# Shaping an antibody against a bacterial dehydratase

The target is a putative pterin-4-alpha-carbinolamine dehydratase from Flavobacteriaceae.

Target sequence: MTLLTQDAIEKKLLRFPDWEYYENAIHVEFEFDNFKDCFSAMSRIAFECEAQNHHPNWTNVYNILTISLSTHSANGVTEKDFKLAEAIETIVEVQE

Starting antibody Fv: VH: DVQLQESGPSLVKPSQTLSLTCSVTGDFVANRYWSWIRKFPGNRLEYMGYVSLSGRAVYNPSLKSRISITRDTSKNQYYLDLNSVTTEDTATYYCANFSGRYWGQGTLVTVSA VL: DIVLTQSPATLSVTPGNSVSLSCRASQSVGRKLHWYQQKSHESPRLLIKYASTRRSGIPSRFRGRGRGTRFRLSINSVETEDFGMYFCQQRYTKPRTFGGGTKLEIK

In silico complex, binder last:
């Protein structure tokens, strides 16, 4: 798995404008209308994580979901992180 | 639930720094991403930038050399500083959370000699 | 920057009639297109997320459609409280950008 440089990450983030790179990971915040919508999105994201065999560090407080993605075996951000980020964005936009 | 209120001067002279405060009630500034947006005369809206959970800010490239967005979690506030203003910076300034769900009422800032 | 072109600039309608507002993007934004309403002397109010999802509490007479470069906001049976400005916003790429707005006014 190929570790992405910071320049490559920042270029990819132009297509993920709500995500940012810091602390060796890419991060995002999603706000849902209520807890049920947030948890439903998390459930659908969880199935995608299993399908890709790639899992986030994430936190949910009520209707807020924060997500951090990195590839621990590569000690940084790889294409796997952006593949999962794209699927997450698709899941959130369909439900919303 | 969550309420935002802009405060700061209504008149700023050219070349000075425009400084605004957003006071937040109903949630903690540390728990969300927060934005500044402005509306020019003629109804054009511009997204200025935001500050994230880490306290890092991301700016509209058109403003990057002049803008600073910061926060103070102990005061439950976040801030806009816009340097070297011109009359083109005359606008109504809004604070808002990142999702756009909550907005302040807006404050008109006029830049005039 | 992605340019969003809204048309018409002004739309006059008699309450009870239906309208459709247009937003066109200079390049594809997928479904990352959102709609705001702003009444006189008020802050913007988020209506529609991700092209078609109404925010909780938004009346069902508001309906968003579209994908890619062409989006529409429909308001069935316009009510007097609906008059004001409507803006689209893309969140597909940095920076987030807004359309120039459509003013919905009484005929």
């Amino acid at each position: 798995m190929t570790l992405l440089t910071q320049d490559a990450i920042e270029k990819k983030l132009l297509r993920f404008p709500d995500w940012e790179y810091y602390e060796n990971a890419i991060h995002v915040e999603f706000e849902f209308d209520n807890f049920k919508d947030c948890f439903s999105a998390m459930s659908r994201i969880a199935f995608e994580c299993e399908a890709q065999n790639h899992h986030p560090n994430w936190t949910n407080v009520y209707n807020i979901l924060t997500i951090s993605l990195s590839t621990h075996s590569a000690n940084g951000v790889t294409e796997k992180d952006f593949k999962l980020a794209e699927a997450i964005e698709t899941i959130v936009e369909v439900q919303e | 639930d969550v309420q935002l209120q802009e405060s700061g001067p209504s008149l700023v002279k050219p070349s000075q720094t425009l400084s605004l405060t957003c006071s937040v009630t109903g949630d903690f500034v540390a728990n969300r991403y927060w934005s500044w947006i402005r509306k020019f005369p003629g109804n054009r809206l511009e997204y200025m930038g935001y500050v994230s959970l880490s306290g890092r800010a991301v700016y509209n490239p058109s403003l990057k050399s002049r803008i600073s967005i910061t926060r103070d979690t102990s005061k439950n506030q976040y801030y806009l500083d816009l340097n070297s203003v011109t009359t083109e910076d005359t606008a109504t300034y809004y604070c808002a959370n990142f999702s756009g769900r909550y907005w302040g009422q807006g404050t008109l800032v006029t830049v005039s000699a | 920057d992605i340019v969003l072109t809204q048309s018409p600039a002004t739309l006059s309608v008699t309450p009870g009639n239906s309208v459709s507002l247009s937003c066109r993007a200079s390049q594809s934004v997928g479904r990352k297109l959102h709609w705001y309403q702003q009444k006189s002397h008020e802050s913007p109010r988020l209506l529609i997320k991700y092209a078609s999802t109404r925010r909780s509490g938004i009346p069902s007479r508001f309906r968003g459609r579209g994908r890619g470069t062409r989006f529409r906001l429909s308001i069935n049976s316009v009510e007097t409280e609906d008059f004001g400005m409507y803006f689209c916003q893309q969140r597909y790429t940095k920076p987030r950008t807004f359309g120039g707005g459509t003013k919905l006014e009484i005929k």

The site spans strands bearing E20, Y22, E29 and E31, loops bearing P17, D18 and D33, and helical residues including R15, E89 and E93. Antibody residues are marked VH or VL, and unmarked residues are the target's. Numbering is sequential along each chain.

All structures and binding effects here are computed, and none is measured. Each variant faces the incumbent, the best design so far.

## 1. VH R56L

VH R56, in CDR-H2, rests against Y22. Does leucine make a better binder? No, a poorer one is predicted. Leucine still contacts Y22, so the cost may lie in losing a positive charge near an acidic surface.

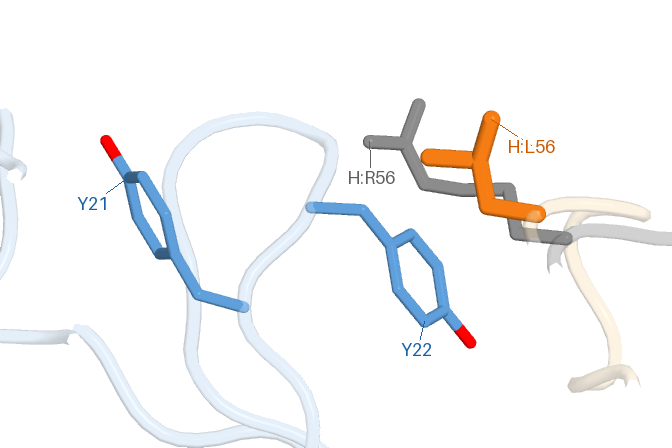
VH R56L beside Y21 and Y22, with the old side chain gray, the new one orange and target residues blue. Only one of the repeated predictions is pictured each time, with dashes for its possible hydrogen bonds; some don't hold up in repeat predictions, and the text doesn't count them.

## 2. VH L53Q/N97S

VH L53 contacts T66, while VH N97, in CDR-H3, hydrogen-bonds to E31. Would glutamine and serine hold the target more firmly? No, about as firmly, the prediction says. Glutamine bonds to E29 and T66 while serine only grazes E31, so the changes may cancel or matter little.

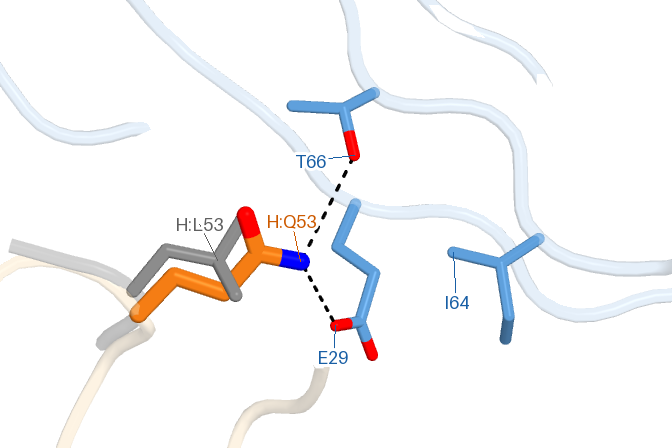
VH L53Q with E29, I64 and T66.

## 3. VL Y92F

VL Y92, in CDR-L3, hydrogen-bonds to R15. Does removing its hydroxyl reduce the hold? No, the predicted hold is unaffected. Phenylalanine merely brushes L14, R15 and P17, suggesting that the bond contributes little.

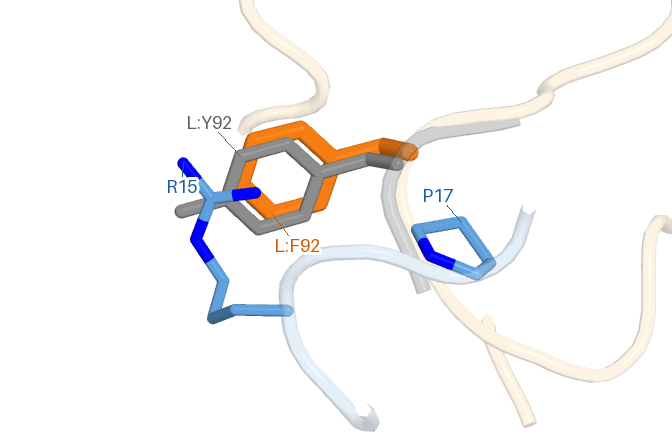
VL Y92F near R15 and P17.

## 4. VH N97S

VH N97 bonds to E31. Does serine alone make the antibody stickier? No, it is modelled as about equally sticky. Serine makes no lasting contact, but E31 has other partners, which probably makes this bond dispensable.

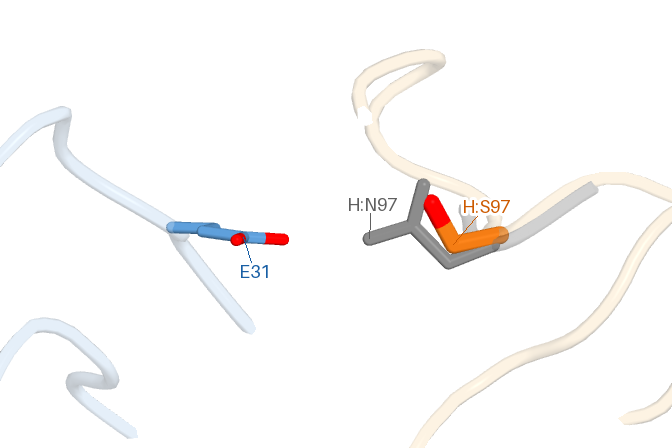
VH N97S and E31.

## 5. VH R56A

With alanine replacing VH R56 against Y22, is binding lower or higher? Lower, by prediction. Alanine leaves Y22 and scarcely reaches E20. Since leucine keeps that contact and also loses, charge is the likelier common cause.

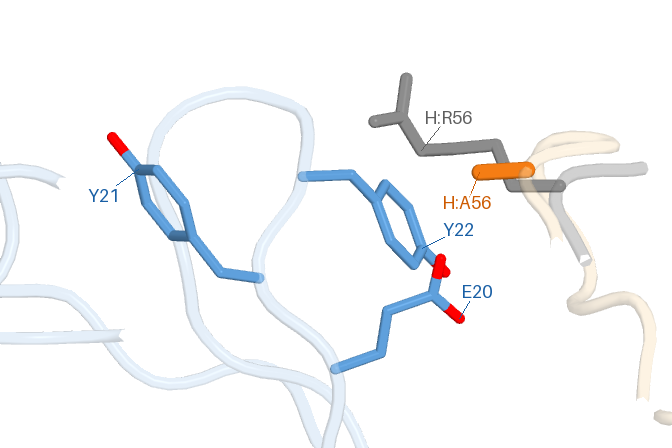
VH R56A with E20, Y21 and Y22.

## 6. VH Y33T/S52G

VH Y33, in CDR-H1, lies against E29 and bonds to it through the backbone, while VH S52 bonds to E20. Gain, loss or no change from shrinking both? A predicted gain, and this becomes the incumbent.

Threonine keeps the backbone bond and adds a side-chain bond to E29. Glycine makes no steady contact, but VH Y50 now bonds to E20. Smaller residues may let the surfaces settle together, though neither mutation is tested alone.

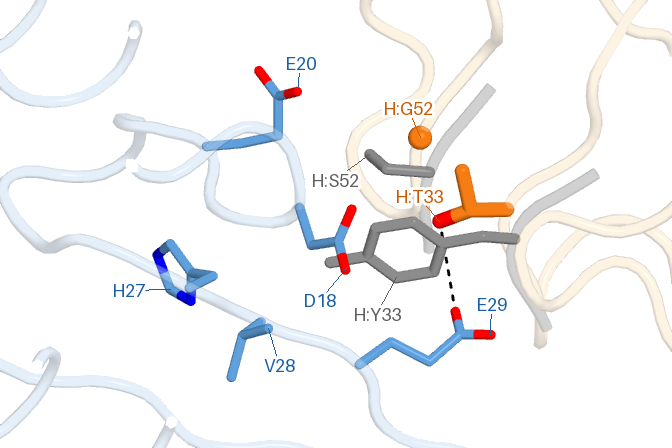
VH Y33T/S52G around D18, E20 and E29.

## 7. VL R54H/T93R/K94A

VL R54 grazes D33, VL T93 bonds to the L14 backbone, and VL K94 lies on P17 while forming a salt bridge with E20. Is the triple variant a better binder? No, it is computed to be poorer.

Histidine still grazes D33, the new arginine approaches the like-charged R15, and alanine keeps P17 but loses the bridge. Both repulsion and lost attraction could contribute.

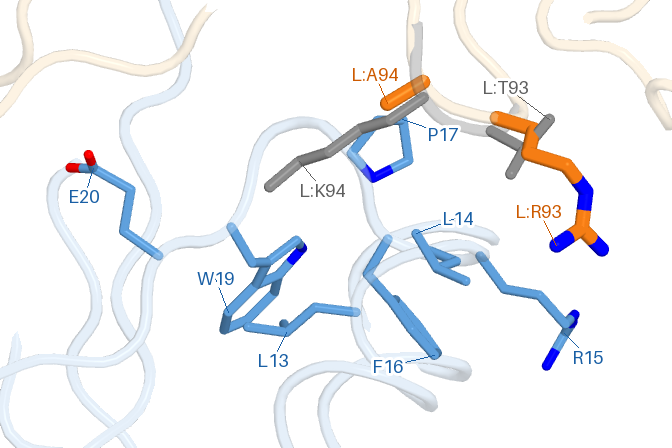
VL T93R/K94A near L14, R15, P17 and E20.

## 8. VL S56Y

VL S56, in CDR-L2, touches D33 and bonds to it through the backbone. Would tyrosine grip more firmly? No, the expected grip is much the same. Both contacts persist, plausibly because a backbone bond needs no particular side chain.

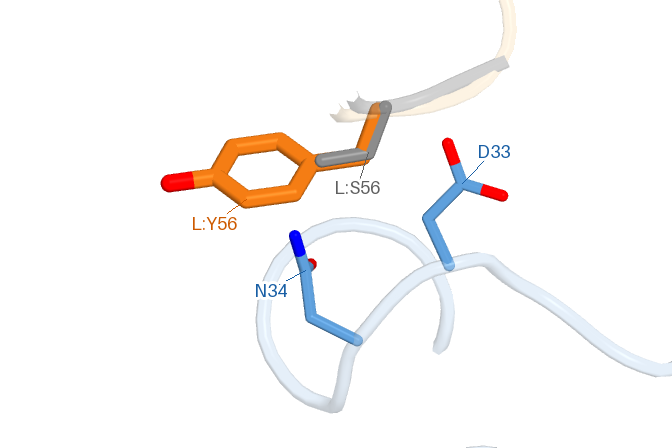
VL S56Y beside D33 and N34.

## 9. VH R101L with VL K49I/Y50F

VH R101, in CDR-H3, bridges to E31 and bonds to the F32 backbone. Framework residue VL K49 bridges to D33, and VL Y50 covers V92 and E93. Do these mutations reduce the hold? Yes, the predicted hold falls sharply.

Phenylalanine preserves its contacts, but leucine and isoleucine cannot form salt bridges. Removing two positive charges probably explains the loss, even though VL R55 takes up D33.

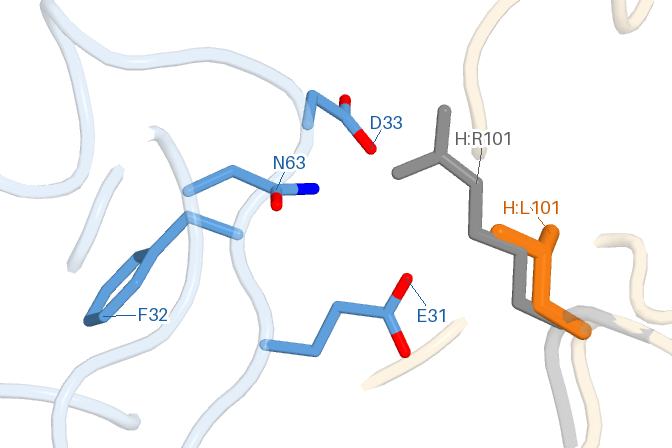
VH R101L with E31, F32 and D33.

## 10. VL K94V

VL K94 touches P17 and pairs with E20. Is valine stickier? No, less sticky in the model. It keeps P17 but loses the bridge, and the bonds from VH T33 to E29 and VH Y50 to E20 also go. As with alanine, nonpolar contact seems a poor substitute for charge.

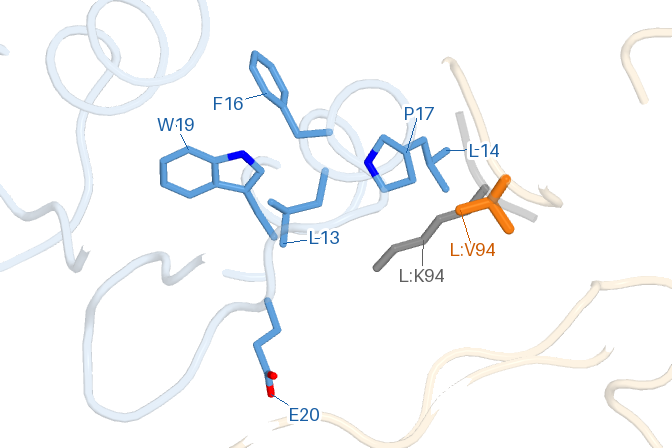
VL K94V near P17 and E20.

## 11. VH Y50K/L53W/R101H

VH Y50 bonds to E20, VH L53 now only skims Y22, E29 and T66, and VH R101 bridges to E31. Is binding lower or higher with all three replaced? Neither, as predicted binding is essentially the same.

Lysine bridges to E20, tryptophan rests on T66, and histidine touches E31 and bonds to D33. These contacts may offset the lost arginine bridge.

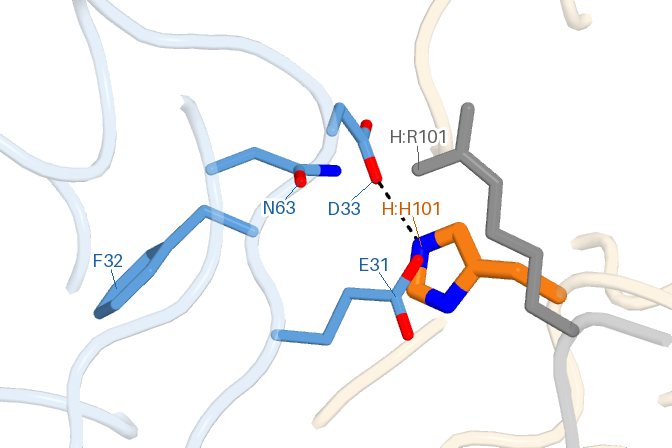
VH R101H with E31, F32 and D33.

## 12. VL T53N

VL T53, in CDR-L2, makes only glancing contact with E93, Q95 and E96. Gain, loss or no change from asparagine? A computed gain, giving a new incumbent.

The amide bonds to the E93 backbone and lies against Q95, while VL K32 gains a bridge to E93. Asparagine's longer reach probably secures this end of the target, although VH Y50 releases E20.

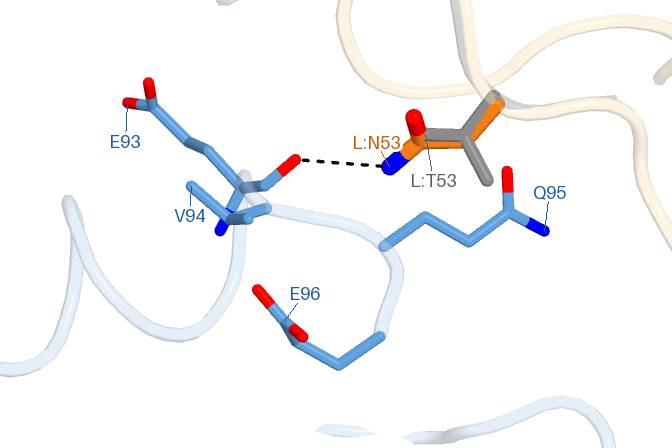
VL T53N alongside E93, Q95 and E96.

## 13. VH R56K/F98K with VL K94R

VH R56 now grazes E20, and VH F98, in CDR-H3, rests on D18. VL K94 touches L14 and P17, with a backbone bond to L14. Is this variant the better binder? No, the two are predicted to be on par.

VH K56 still grazes E20, VH K98 bonds to the D18 and E29 backbones, and VL R94 adds a bond to the W19 backbone. The contacts do not explain why these additions bring no benefit.

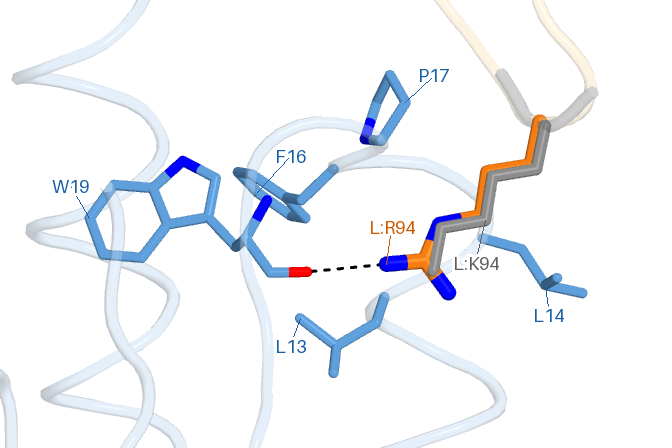
VL K94R with L14, P17 and W19.

## 14. VH S99N

VH S99, in CDR-H3, sits against E31 and hydrogen-bonds to it. Would asparagine hold more firmly? No, less firmly, according to the prediction. It touches E31 without bonding, suggesting that the short hydroxyl side chain fits where a longer amide does not.

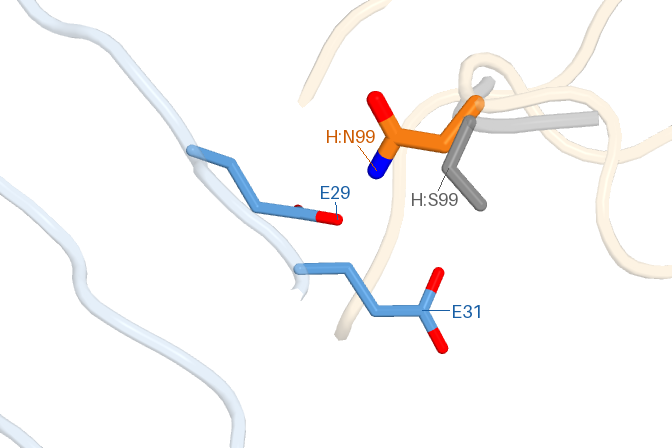
VH S99N near E29 and E31.

## 15. VH F98K with VL G30E/P95N

VH F98 rests on D18, while VL G30 (CDR-L1) and VL P95 (CDR-L3) have no steady target contact. Do these mutations reduce the hold? No, the modelled hold becomes firmer, and the variant takes over as incumbent.

Lysine keeps D18, bridges to E29 and bonds to its backbone, while VH L53 settles onto Y22 and V28. Asparagine stays clear of the target, and glutamate sits near the like-charged E93. The new bridge is a plausible cause, but VH F98K also appears in the neutral variant 13, so credit stays with the set.

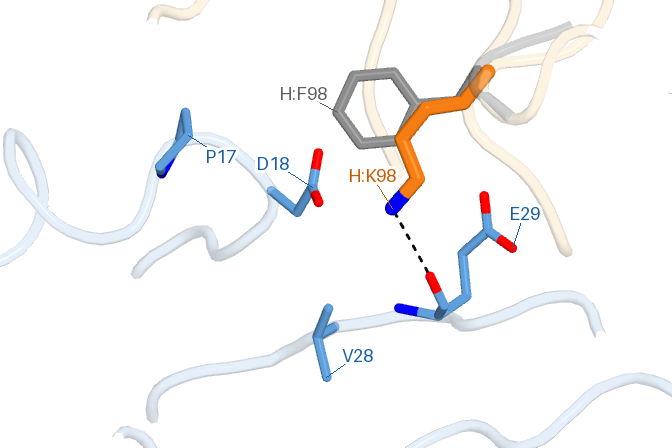
VH F98K with D18, V28 and E29.

## 16. VH L53D with VL K94V

VH L53 now lies across Y22, V28 and E29, its backbone bonded to E20, and VL K94 touches P17. Are aspartate and valine stickier? No, they are predicted to be far less sticky.

Valine keeps P17. Aspartate bonds to Y22 but faces the negative E20, and the bridge from VH K98 to E29 disappears. Repulsion probably adds to the penalty seen earlier for valine alone.

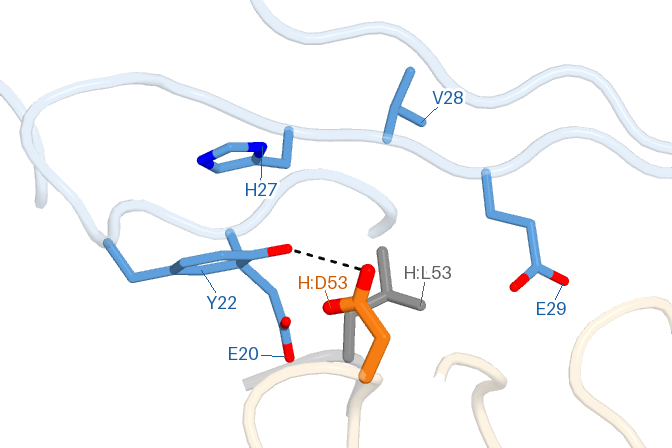
VH L53D among E20, Y22, V28 and E29.

## 17. VH L53I

With isoleucine replacing VH L53 over Y22, V28 and E29, is binding lower or higher? Neither, by computation. The Y22 contact and backbone bond to E20 survive, so leucine's exact shape seems unimportant.

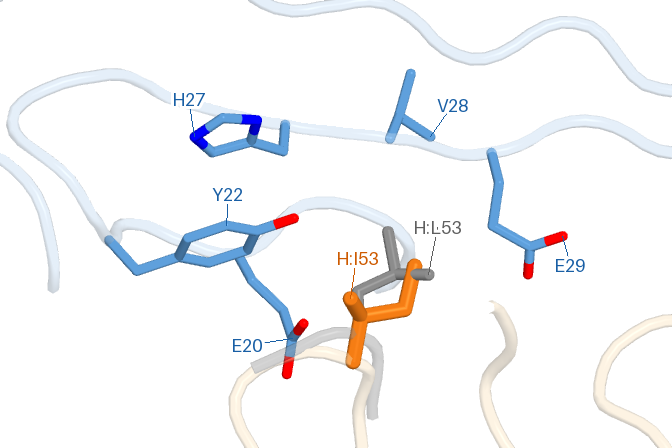
VH L53I with E20, Y22, V28 and E29.

## 18. VH L53R

Gain, loss or no change from arginine in place of VH L53 on the same patch? No change is predicted. Arginine keeps the backbone bond to E20 and lies against E29 without forming a salt bridge, which may be why its charge brings no advantage.

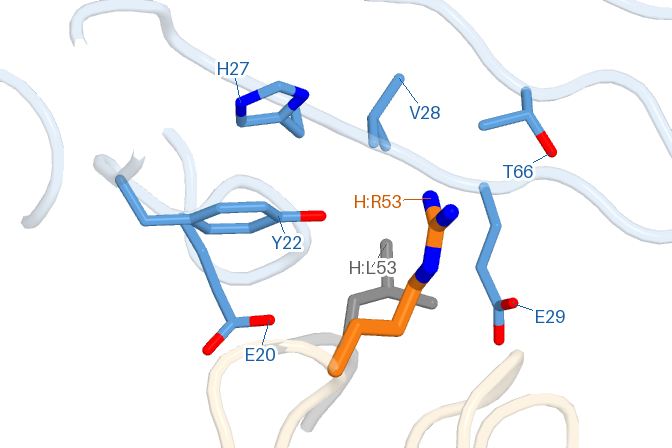
VH L53R near E20, Y22 and E29.

## What the target wants

The best design is variant 15, carrying VH Y33T/S52G/F98K and VL G30E/T53N/P95N. Its predicted binding is far better than that of the starting antibody.

Final sequence: VH: DVQLQESGPSLVKPSQTLSLTCSVTGDFVANRTWSWIRKFPGNRLEYMGYVGLSGRAVYNPSLKSRISITRDTSKNQYYLDLNSVTTEDTATYYCANKSGRYWGQGTLVTVSA VL: DIVLTQSPATLSVTPGNSVSLSCRASQSVERKLHWYQQKSHESPRLLIKYASNRRSGIPSRFRGRGRGTRFRLSINSVETEDFGMYFCQQRYTKNRTFGGGTKLEIK

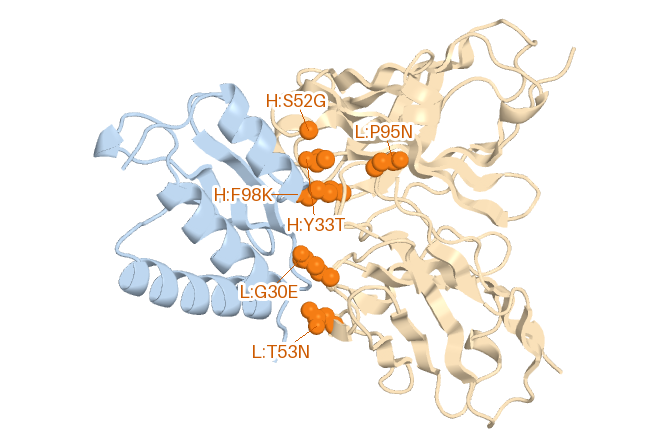
The final complex, with the target pale blue, the antibody pale orange and side chains that differ from the start as orange spheres.

The predictions favor positive side chains facing this acidic site. VH R32 and R101 pair with E31, VH K98 with E29, VL K49 with D33, VL R96 with D18, and VL K32 with E89 and E93, though none of these is tested alone. Single mutations support keeping basic residues at VH 56 and VL 94.

They also favor well-fitted polar groups: serine at VH 99 for E31, asparagine at VL 53 for the E93 backbone, and threonine at VH 33 together with glycine at VH 52. VH 53, VH 97, VL 56 and VL 92 tolerate some variety.

The predictions argue against trading basic residues for nonpolar ones and, less certainly, against an acid at VH 53 beside E20 or an arginine at VL 93 beside R15.